# Editing a minibinder against a calcineurin-like phosphoesterase

The starting design was an 87-residue minibinder set against a calcineurin-like phosphoesterase domain-containing protein from Gammaproteobacteria. All structures and binding effects described here were computed, and none was measured.

Target sequence: MNSQSRHEGSLVITGIETTPFHELPYRTSGARQPQRCRLSFHRAFANGIPPGIRSLVFVSDLQGREIGGANRLLGEVVADELNTLVETGQTPRPDAIFVCGDRYDYPDCHKRGGSGPVDAVFEAFTKAALRVVGVLGNHDELTDPQRLSNAVDLLDGDVVEDVYGLTVGGVSGIVGDPHRSQRRSAESFLQVTESVTDKKPDILLLHQGPTDPSRPDRRGDHDLELSLRSGFEGLTVFGHTRWEEPWLIPMGEGQVLNVDGRVVVVVPNQDTGEQEQDERSSKA

Starting design: MSRRDDWKGLAYQDDEGDWYLFQTRDKDEIRAMIRRLRGANVFYFQSPTPLVSAPIQRLNEEALREARAAAKRDLEEARRRQRRRRR

A model of the two together, with the target as the first chain:
Amino acid sequence: MNSQSRHEGSLVITGIETTPFHELPYRTSGARQPQRCRLSFHRAFANGIPPGIRSLVFVSDLQGREIGGANRLLGEVVADELNTLVETGQTPRPDAIFVCGDRYDYPDCHKRGGSGPVDAVFEAFTKAALRVVGVLGNHDELTDPQRLSNAVDLLDGDVVEDVYGLTVGGVSGIVGDPHRSQRRSAESFLQVTESVTDKKPDILLLHQGPTDPSRPDRRGDHDLELSLRSGFEGLTVFGHTRWEEPWLIPMGEGQVLNVDGRVVVVVPNQDTGEQEQDERSSKA
Amino acid sequence: MSRRDDWKGLAYQDDEGDWYLFQTRDKDEIRAMIRRLRGANVFYFQSPTPLVSAPIQRLNEEALREARAAAKRDLEEARRRQRRRRR
């Protein structure tokens, strides 16, 4: 039955710990030669997460390679890292992983801006979570989309319902020349995005995001900002450009969250740490 | 205080540099106007009452200052609401 007595309503992120709880070293393309970087993992807290969800993970722009070993794409390593963090009790099991695009780097990390196949990243994420929902970035390619697991939903102007009680919409790509891969005209991008927000998803996944009305230095799609502020109350998550703090901002009645080059693990807020004991004690 | 019922405003500059205000409570009208104004110099705000009496009205200098002040207050209030949620 529907939970009509819930007082919380919509999904709302209430805080993000900007100090990471974990970091993962990786190799990535530099200006002239490969460089080493650290990928940060951050905990965030939300109200309005449906009951039974332990955590939701958001990632974007995981462009890099494993240090040593089989030289896997960074996203494959992140999947293993999430499993390790769960096994050691550092984070709850992700019930879903949400992916905002751009997961490729060249095997030798010889230059920035590489495009290539990312099928293996999606496959690896299905071993870390039961559901994977994503959009493609402008550098993502799929060799064999027909072989992707049924646990993967790729969104481009549509929604998927019932992701543990959440509705998730998404639009792949960026504004650009529509003859190039993963690009739409500005007019088409706005129209497609509005067709998705009309369905009022709880979460909107984008690769390219809006401008920030309070930070004119933050690049993005201005028409999208106006559209989200005037008519979307959900959580918009995106990458493509990396924001310094704050990563989470209000957008009209909703929120936007930048996850470029980060792993954000969202957990439900708790009233107490011993909720089972409170229910056993019976209320007054 | 329900923001869903607020008047939605777009203040925009035309090709000759004059400023106009469009206000509506209709979500479809605001979206159509956003599409029409793509590429223009535009800012958004909400208010519980309309700032102008006509659906589209040219802004003099004082009215433009009032619209900009309303936009600034709208952003400040949104930040305060987000901070209260973080408690």

The binder's Leu10, Ile30, Ile34, Val42 and Tyr44 gathered around the target helix bearing Leu226, Arg229 and Ser230. On the binder's first helix, Arg31 and Arg35 formed salt bridges with target Asp198 and Glu194, respectively. Its second helix ran past target Pro213 and the strand from Leu248 to Pro250. Each candidate was made from the template, meaning the best design up to that point, and compared with it.

Candidate 1. Arg3→Ser + Phe43→Leu ranked worse. Ser3 hydrogen-bonded to target Glu253, which the arginine had only grazed, while position 43 made no steady contact in either form. The second helix gained hydrogen bonds, but binder Arg4 stopped packing against target Glu233 and binder Lys8 lost its bond to the backbone of target Ser230. Those losses may have outweighed the gains.

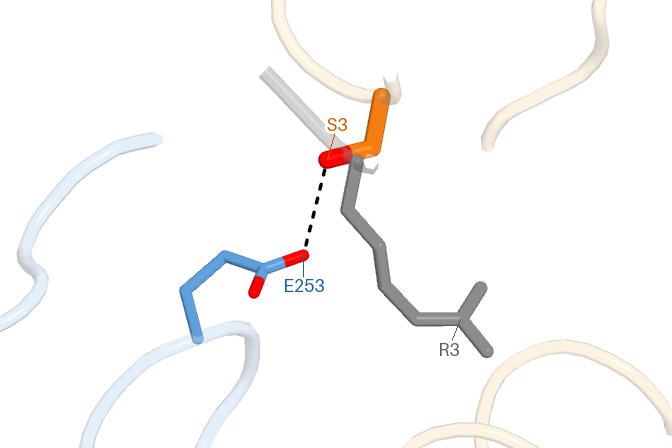
Arg3→Ser beside target Glu253, with the old side chain in gray, the new one in orange and the target in blue. Dashes in these pictures mark polar contacts in a single prediction; the discussion ignores those that don't recur across predictions.

Candidate 2. With Arg4→Ser + Tyr44→Phe + Gln82→Phe, computed binding went down. Ser4 gave up the salt bridge to target Glu233. Both phenylalanines still lay against the target, but position 44 lost its backbone hydrogen bond to target Arg229, and Phe82 could not bond to the backbone of target Leu248 as glutamine had. Nonpolar packing apparently did not replace these polar links.

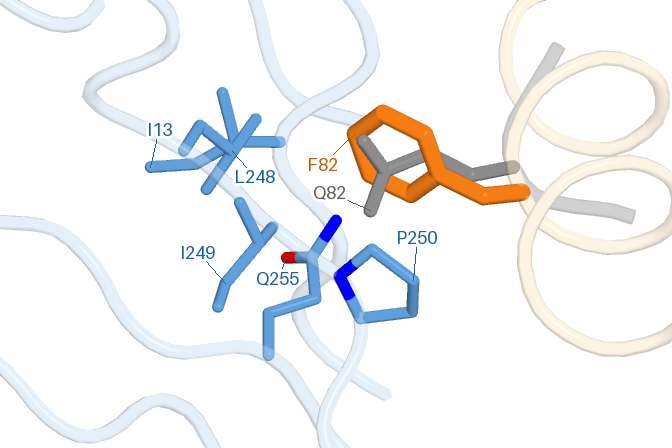
Gln82→Phe near target Leu248, Ile249, Pro250 and Gln255.

Candidate 3. Arg31→Asn + Arg79→Ser + Gln82→Ala ranked far worse. The binder could not be placed reliably, leaving only the old contacts as evidence. Short, neutral asparagine probably forfeited the salt bridge to target Asp198, and alanine lacked the amide that had bonded to target Leu248.

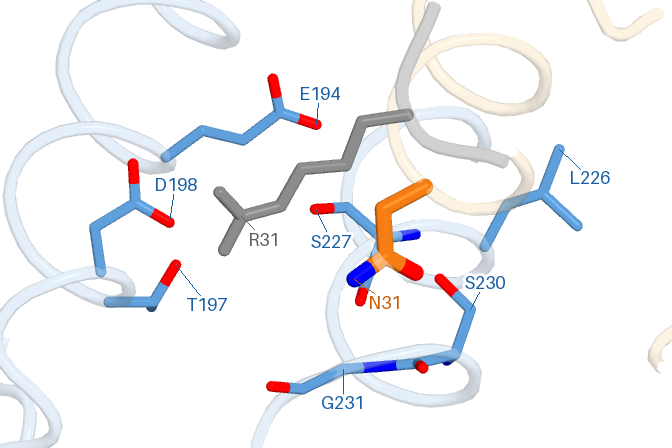
Arg31→Asn laid onto the template's pose, near target Glu194, Thr197 and Asp198.

Candidate 4. Predicted binding was weaker for Arg4→Tyr + Leu75→Trp. The tryptophan spread from target Pro213 onto Ser214 and Pro250, but Tyr4 only brushed target Glu233, and binder Arg38 lost its pairing with target Glu187. The broader packing may have been worth less than the two salt bridges.

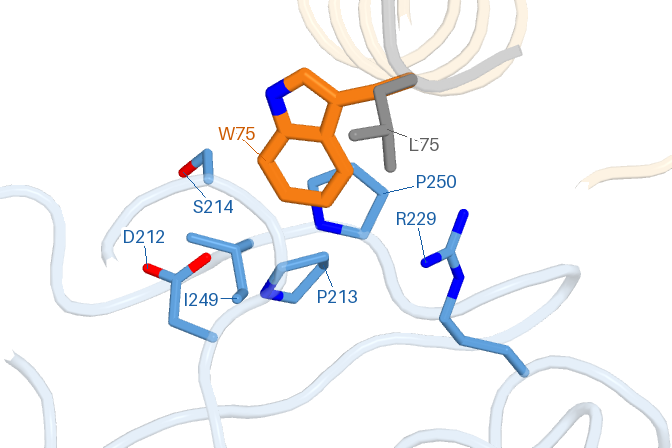
Leu75→Trp among target Pro213, Ser214 and Pro250.

Candidate 5. Arg31→Lys + Arg79→Glu + Arg85→Met ranked better and became the template. Lys31 kept the salt bridge to target Asp198, though not the hydrogen bond to target Thr197. Met85 rested on target Val12 as arginine had, and Glu79 hardly reached the target. Methionine may have suited the nonpolar valine better, but no edit could be credited alone.

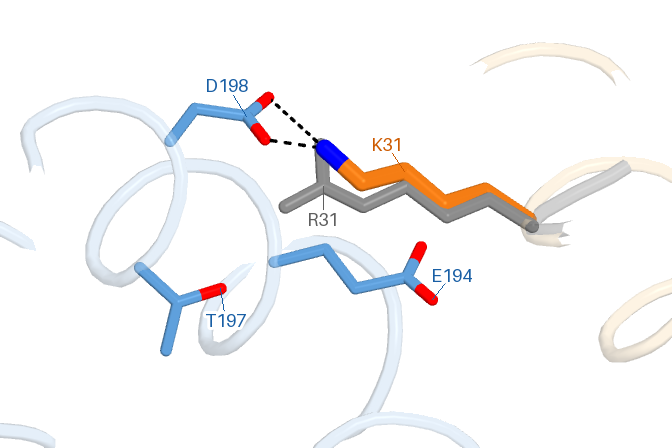
Arg31→Lys facing target Glu194, Thr197 and Asp198.

Candidate 6. After Arg35→Glu + Tyr44→Val, computed binding fell sharply, and no dependable pose emerged. Arg35 had paired with target Glu194, so glutamate would have set two negative charges together. Valine was probably also too small to cover target Arg229 and Ser230 as the ring had.

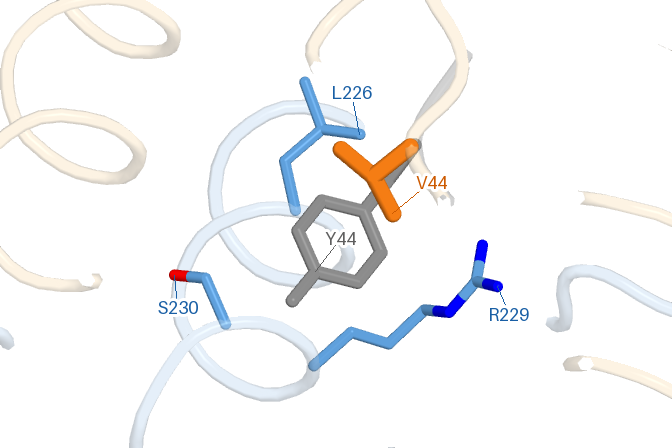
Tyr44→Val laid onto the template's pose, by target Leu226, Arg229 and Ser230.

Candidate 7. Lys8→Thr + Tyr44→Trp made predicted binding much weaker and left the binder's placement uncertain. Threonine was likely too short to keep lysine's hydrogen bond to the backbone of target Ser230. Tryptophan may have crowded the site that tyrosine had occupied on the same target helix.

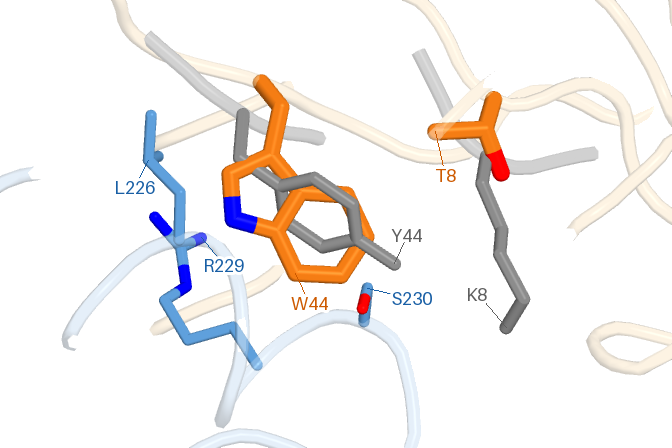
Tyr44→Trp and Lys8→Thr with target Leu226, Arg229 and Ser230.

Candidate 8. The pair Leu10→Lys + Ala78→Lys ranked far worse, without a trustworthy pose. Leu10 had lain against target Leu226, and Ala78 against target Pro250. Each edit put a charge into a nonpolar contact, where shedding its water would probably have been costly.

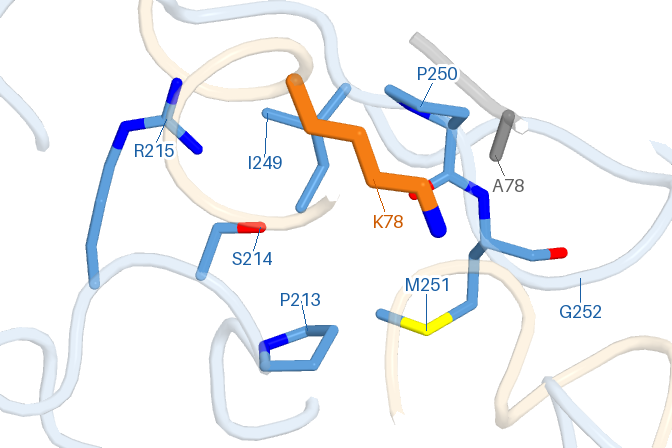
Ala78→Lys laid onto the template's pose, near target Pro213 and Pro250.

Candidate 9. With Arg38→Ser + Arg73→Glu, computed binding went up, and both edits were carried forward. Arg38 had stretched across target Ala186, Glu187 and Asp223, whereas Ser38 hydrogen-bonded to that aspartate, which binder Ile34 now also touched. A closer local fit was plausible, although position 73, without steady contact before or after, could have contributed through overall charge.

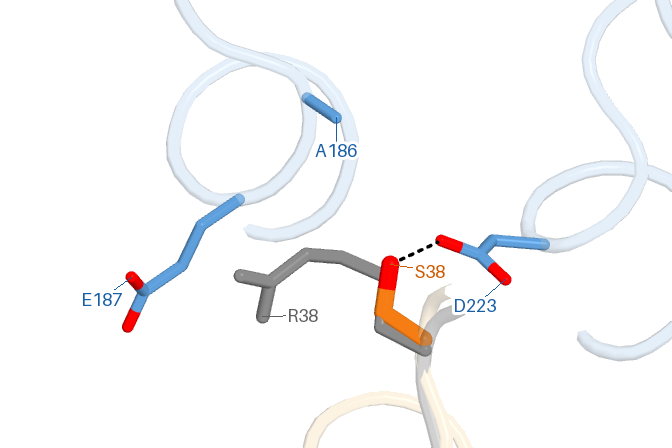
Arg38→Ser beside target Ala186, Glu187 and Asp223.

Candidate 10. Predicted binding was far weaker for Ile34→Pro + Phe43→Gln + Arg81→Glu, and the complex had no reliable arrangement. Proline probably disturbed the first helix just where Ile34 had met target Asp223, Leu226 and Ser227. Glu81 would also have turned a salt bridge with target Glu253 into a repulsion.

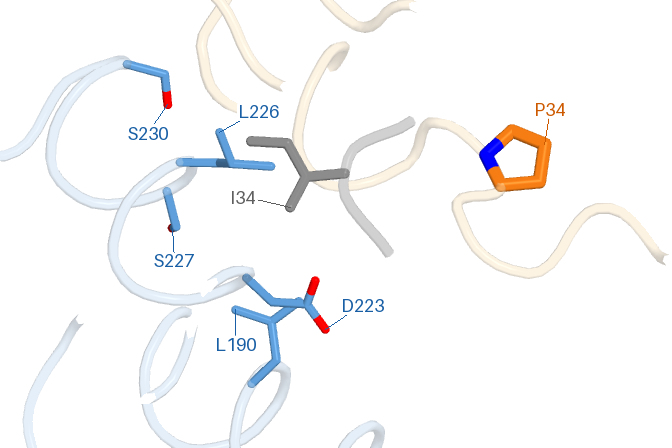
Ile34→Pro laid onto the template's pose, facing target Asp223, Leu226 and Ser227.

Candidate 11. Arg4→Gln + Gln82→Pro sent computed binding steeply down. The binder shifted, and neither new residue held a steady contact. Position 4 lost its salt bridge to target Glu233, while position 82 lost its packing along target Leu248 to Pro250 and its hydrogen bond to target Gln255. Proline may also have bent the second helix.

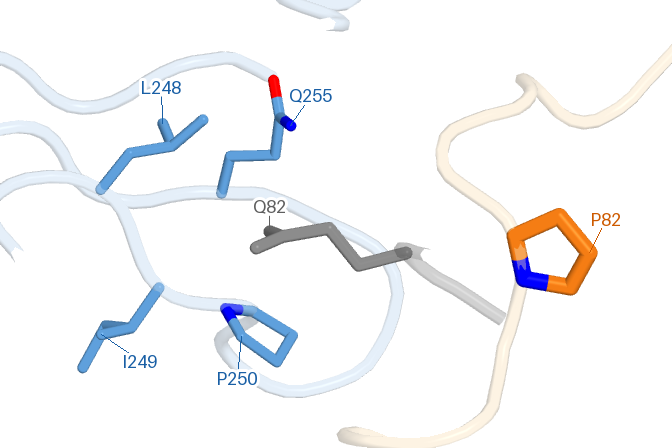
Gln82→Pro near target Leu248, Ile249, Pro250 and Gln255.

Candidate 12. Arg3→Gln + Ala78→Met + Glu79→Met ranked far worse. Position 3 stayed marginal, and the methionines added contacts with target Pro213 and Ser214. Farther along, binder Gln82 left target Leu248 and binder Met85 left target Val12, each finding another partner. The extra bulk may have unseated the helix, though the contacts did not clearly explain so large a drop.

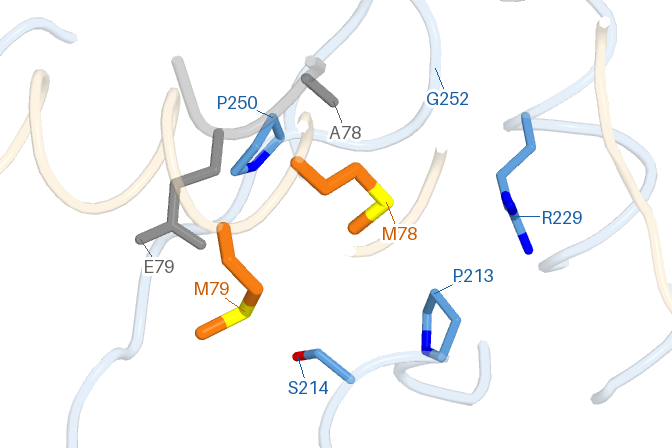
Ala78→Met and Glu79→Met beside target Pro213, Ser214 and Pro250.

Candidate 13. Ala54→Pro gave stronger predicted binding and entered the template. Neither residue made steady contact with the target, so the interface offered no explanation. Proline restricts backbone motion and may have steadied this binder loop.

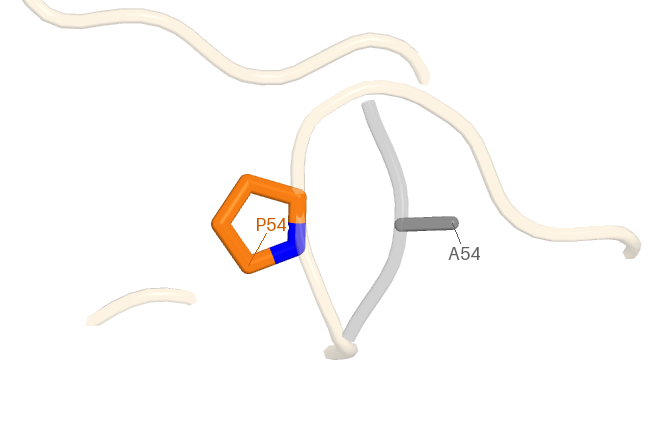
Ala54→Pro, with no target residue near enough to be drawn.

Candidate 14. For Ile34→Phe + Arg35→Tyr + Leu75→Phe, computed binding dropped greatly, and no convincing pose was found. Tyrosine removed the charge that had paired with target Glu194. The phenylalanines may have fitted poorly where smaller aliphatic side chains had met target Leu226 and Pro213.

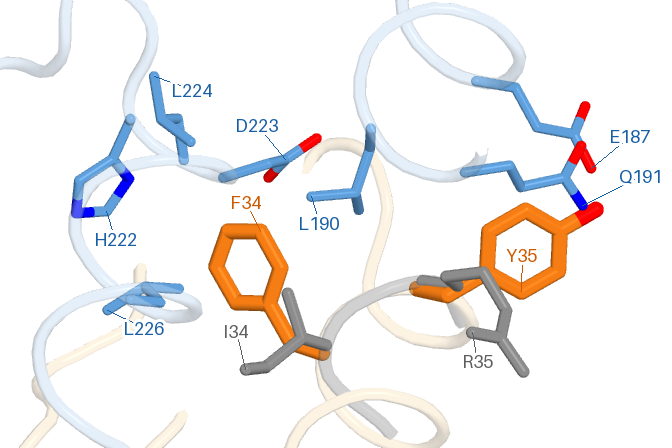
Ile34→Phe and Arg35→Tyr laid onto the template's pose, near target Leu190, Asp223 and Leu226.

Candidate 15. Lys27→Gln + Ala40→Lys ranked better, and both edits were kept. Lys27 had sat near the like charge of target Lys200, whereas neutral Gln27 lightly brushed target Ser230 and Gly231. Position 40 had no steady contact either way. Relief of repulsion was a likely reason, though the edits were not tested separately.

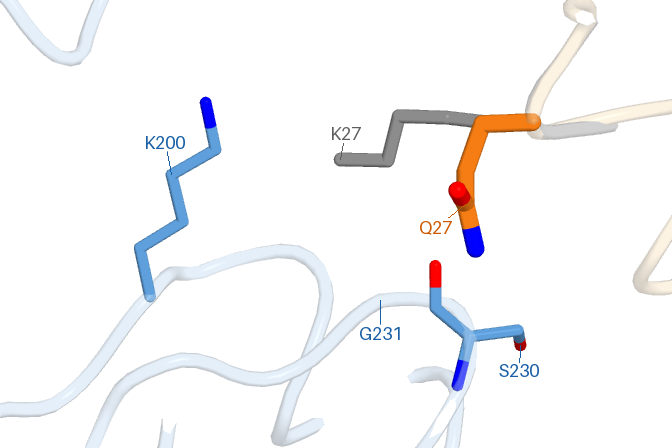
Lys27→Gln with target Lys200, Ser230 and Gly231.

Candidate 16. Ile34→Ala + Arg87→Ile left predicted binding much weaker. Ala34 kept target Leu226 but no longer reached Asp223 or Ser227, and Ile87 kept target Asn269 but lost target Phe45. Polar links to target Ser230 and Glu253 also disappeared, suggesting that the smaller side chains loosened the wider interface.

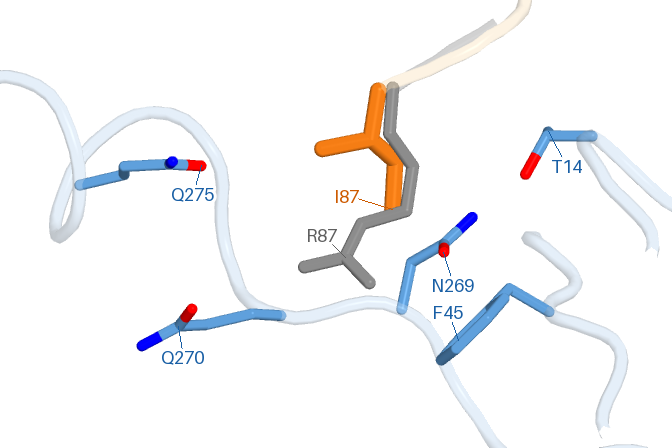
Arg87→Ile near target Thr14, Phe45 and Asn269.

The best design was candidate 15, which ranked far better than the start and had a confidently predicted interface. It carried Lys27→Gln + Arg31→Lys + Arg38→Ser + Ala40→Lys + Ala54→Pro + Arg73→Glu + Arg79→Glu + Arg85→Met.

Final design: MSRRDDWKGLAYQDDEGDWYLFQTRDQDEIKAMIRRLSGKNVFYFQSPTPLVSPPIQRLNEEALREARAAAKEDLEEAERRQRRMRR

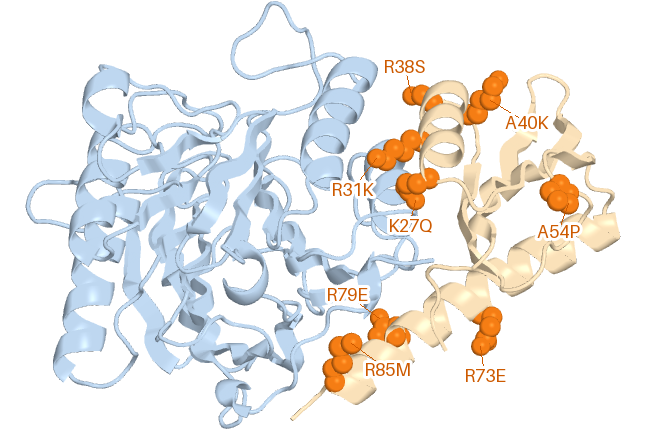
The whole final complex, with the target in pale blue, the binder in pale orange and side chains that differ from the start as orange spheres.

The predictions favored a binder that covered the target helix around Leu226 and Ser230 with aliphatic side chains at positions 10, 30, 34 and 42 and tyrosine at 44. Along the second helix, they favored leucine at 75 on target Pro213, a small residue at 78 on target Pro250, glutamine at 82 by target Leu248 and Gln255, and methionine at 85 on target Val12.

Around this packing, the preferred design set positive residues at 4, 31, 35 and 81 against target Glu233, Asp198, Glu194 and Glu253, respectively, and glutamate at 79 against target Arg215. Binder Lys8 and Ser38 supplied hydrogen bonds, and position 27 was neutral. Because most edits came in groups, the cautions remained inferences: the predictions disfavored prolines in the helices, charges in nonpolar contacts, large size changes at 34, 44 and 78, and trading salt bridges for bulk.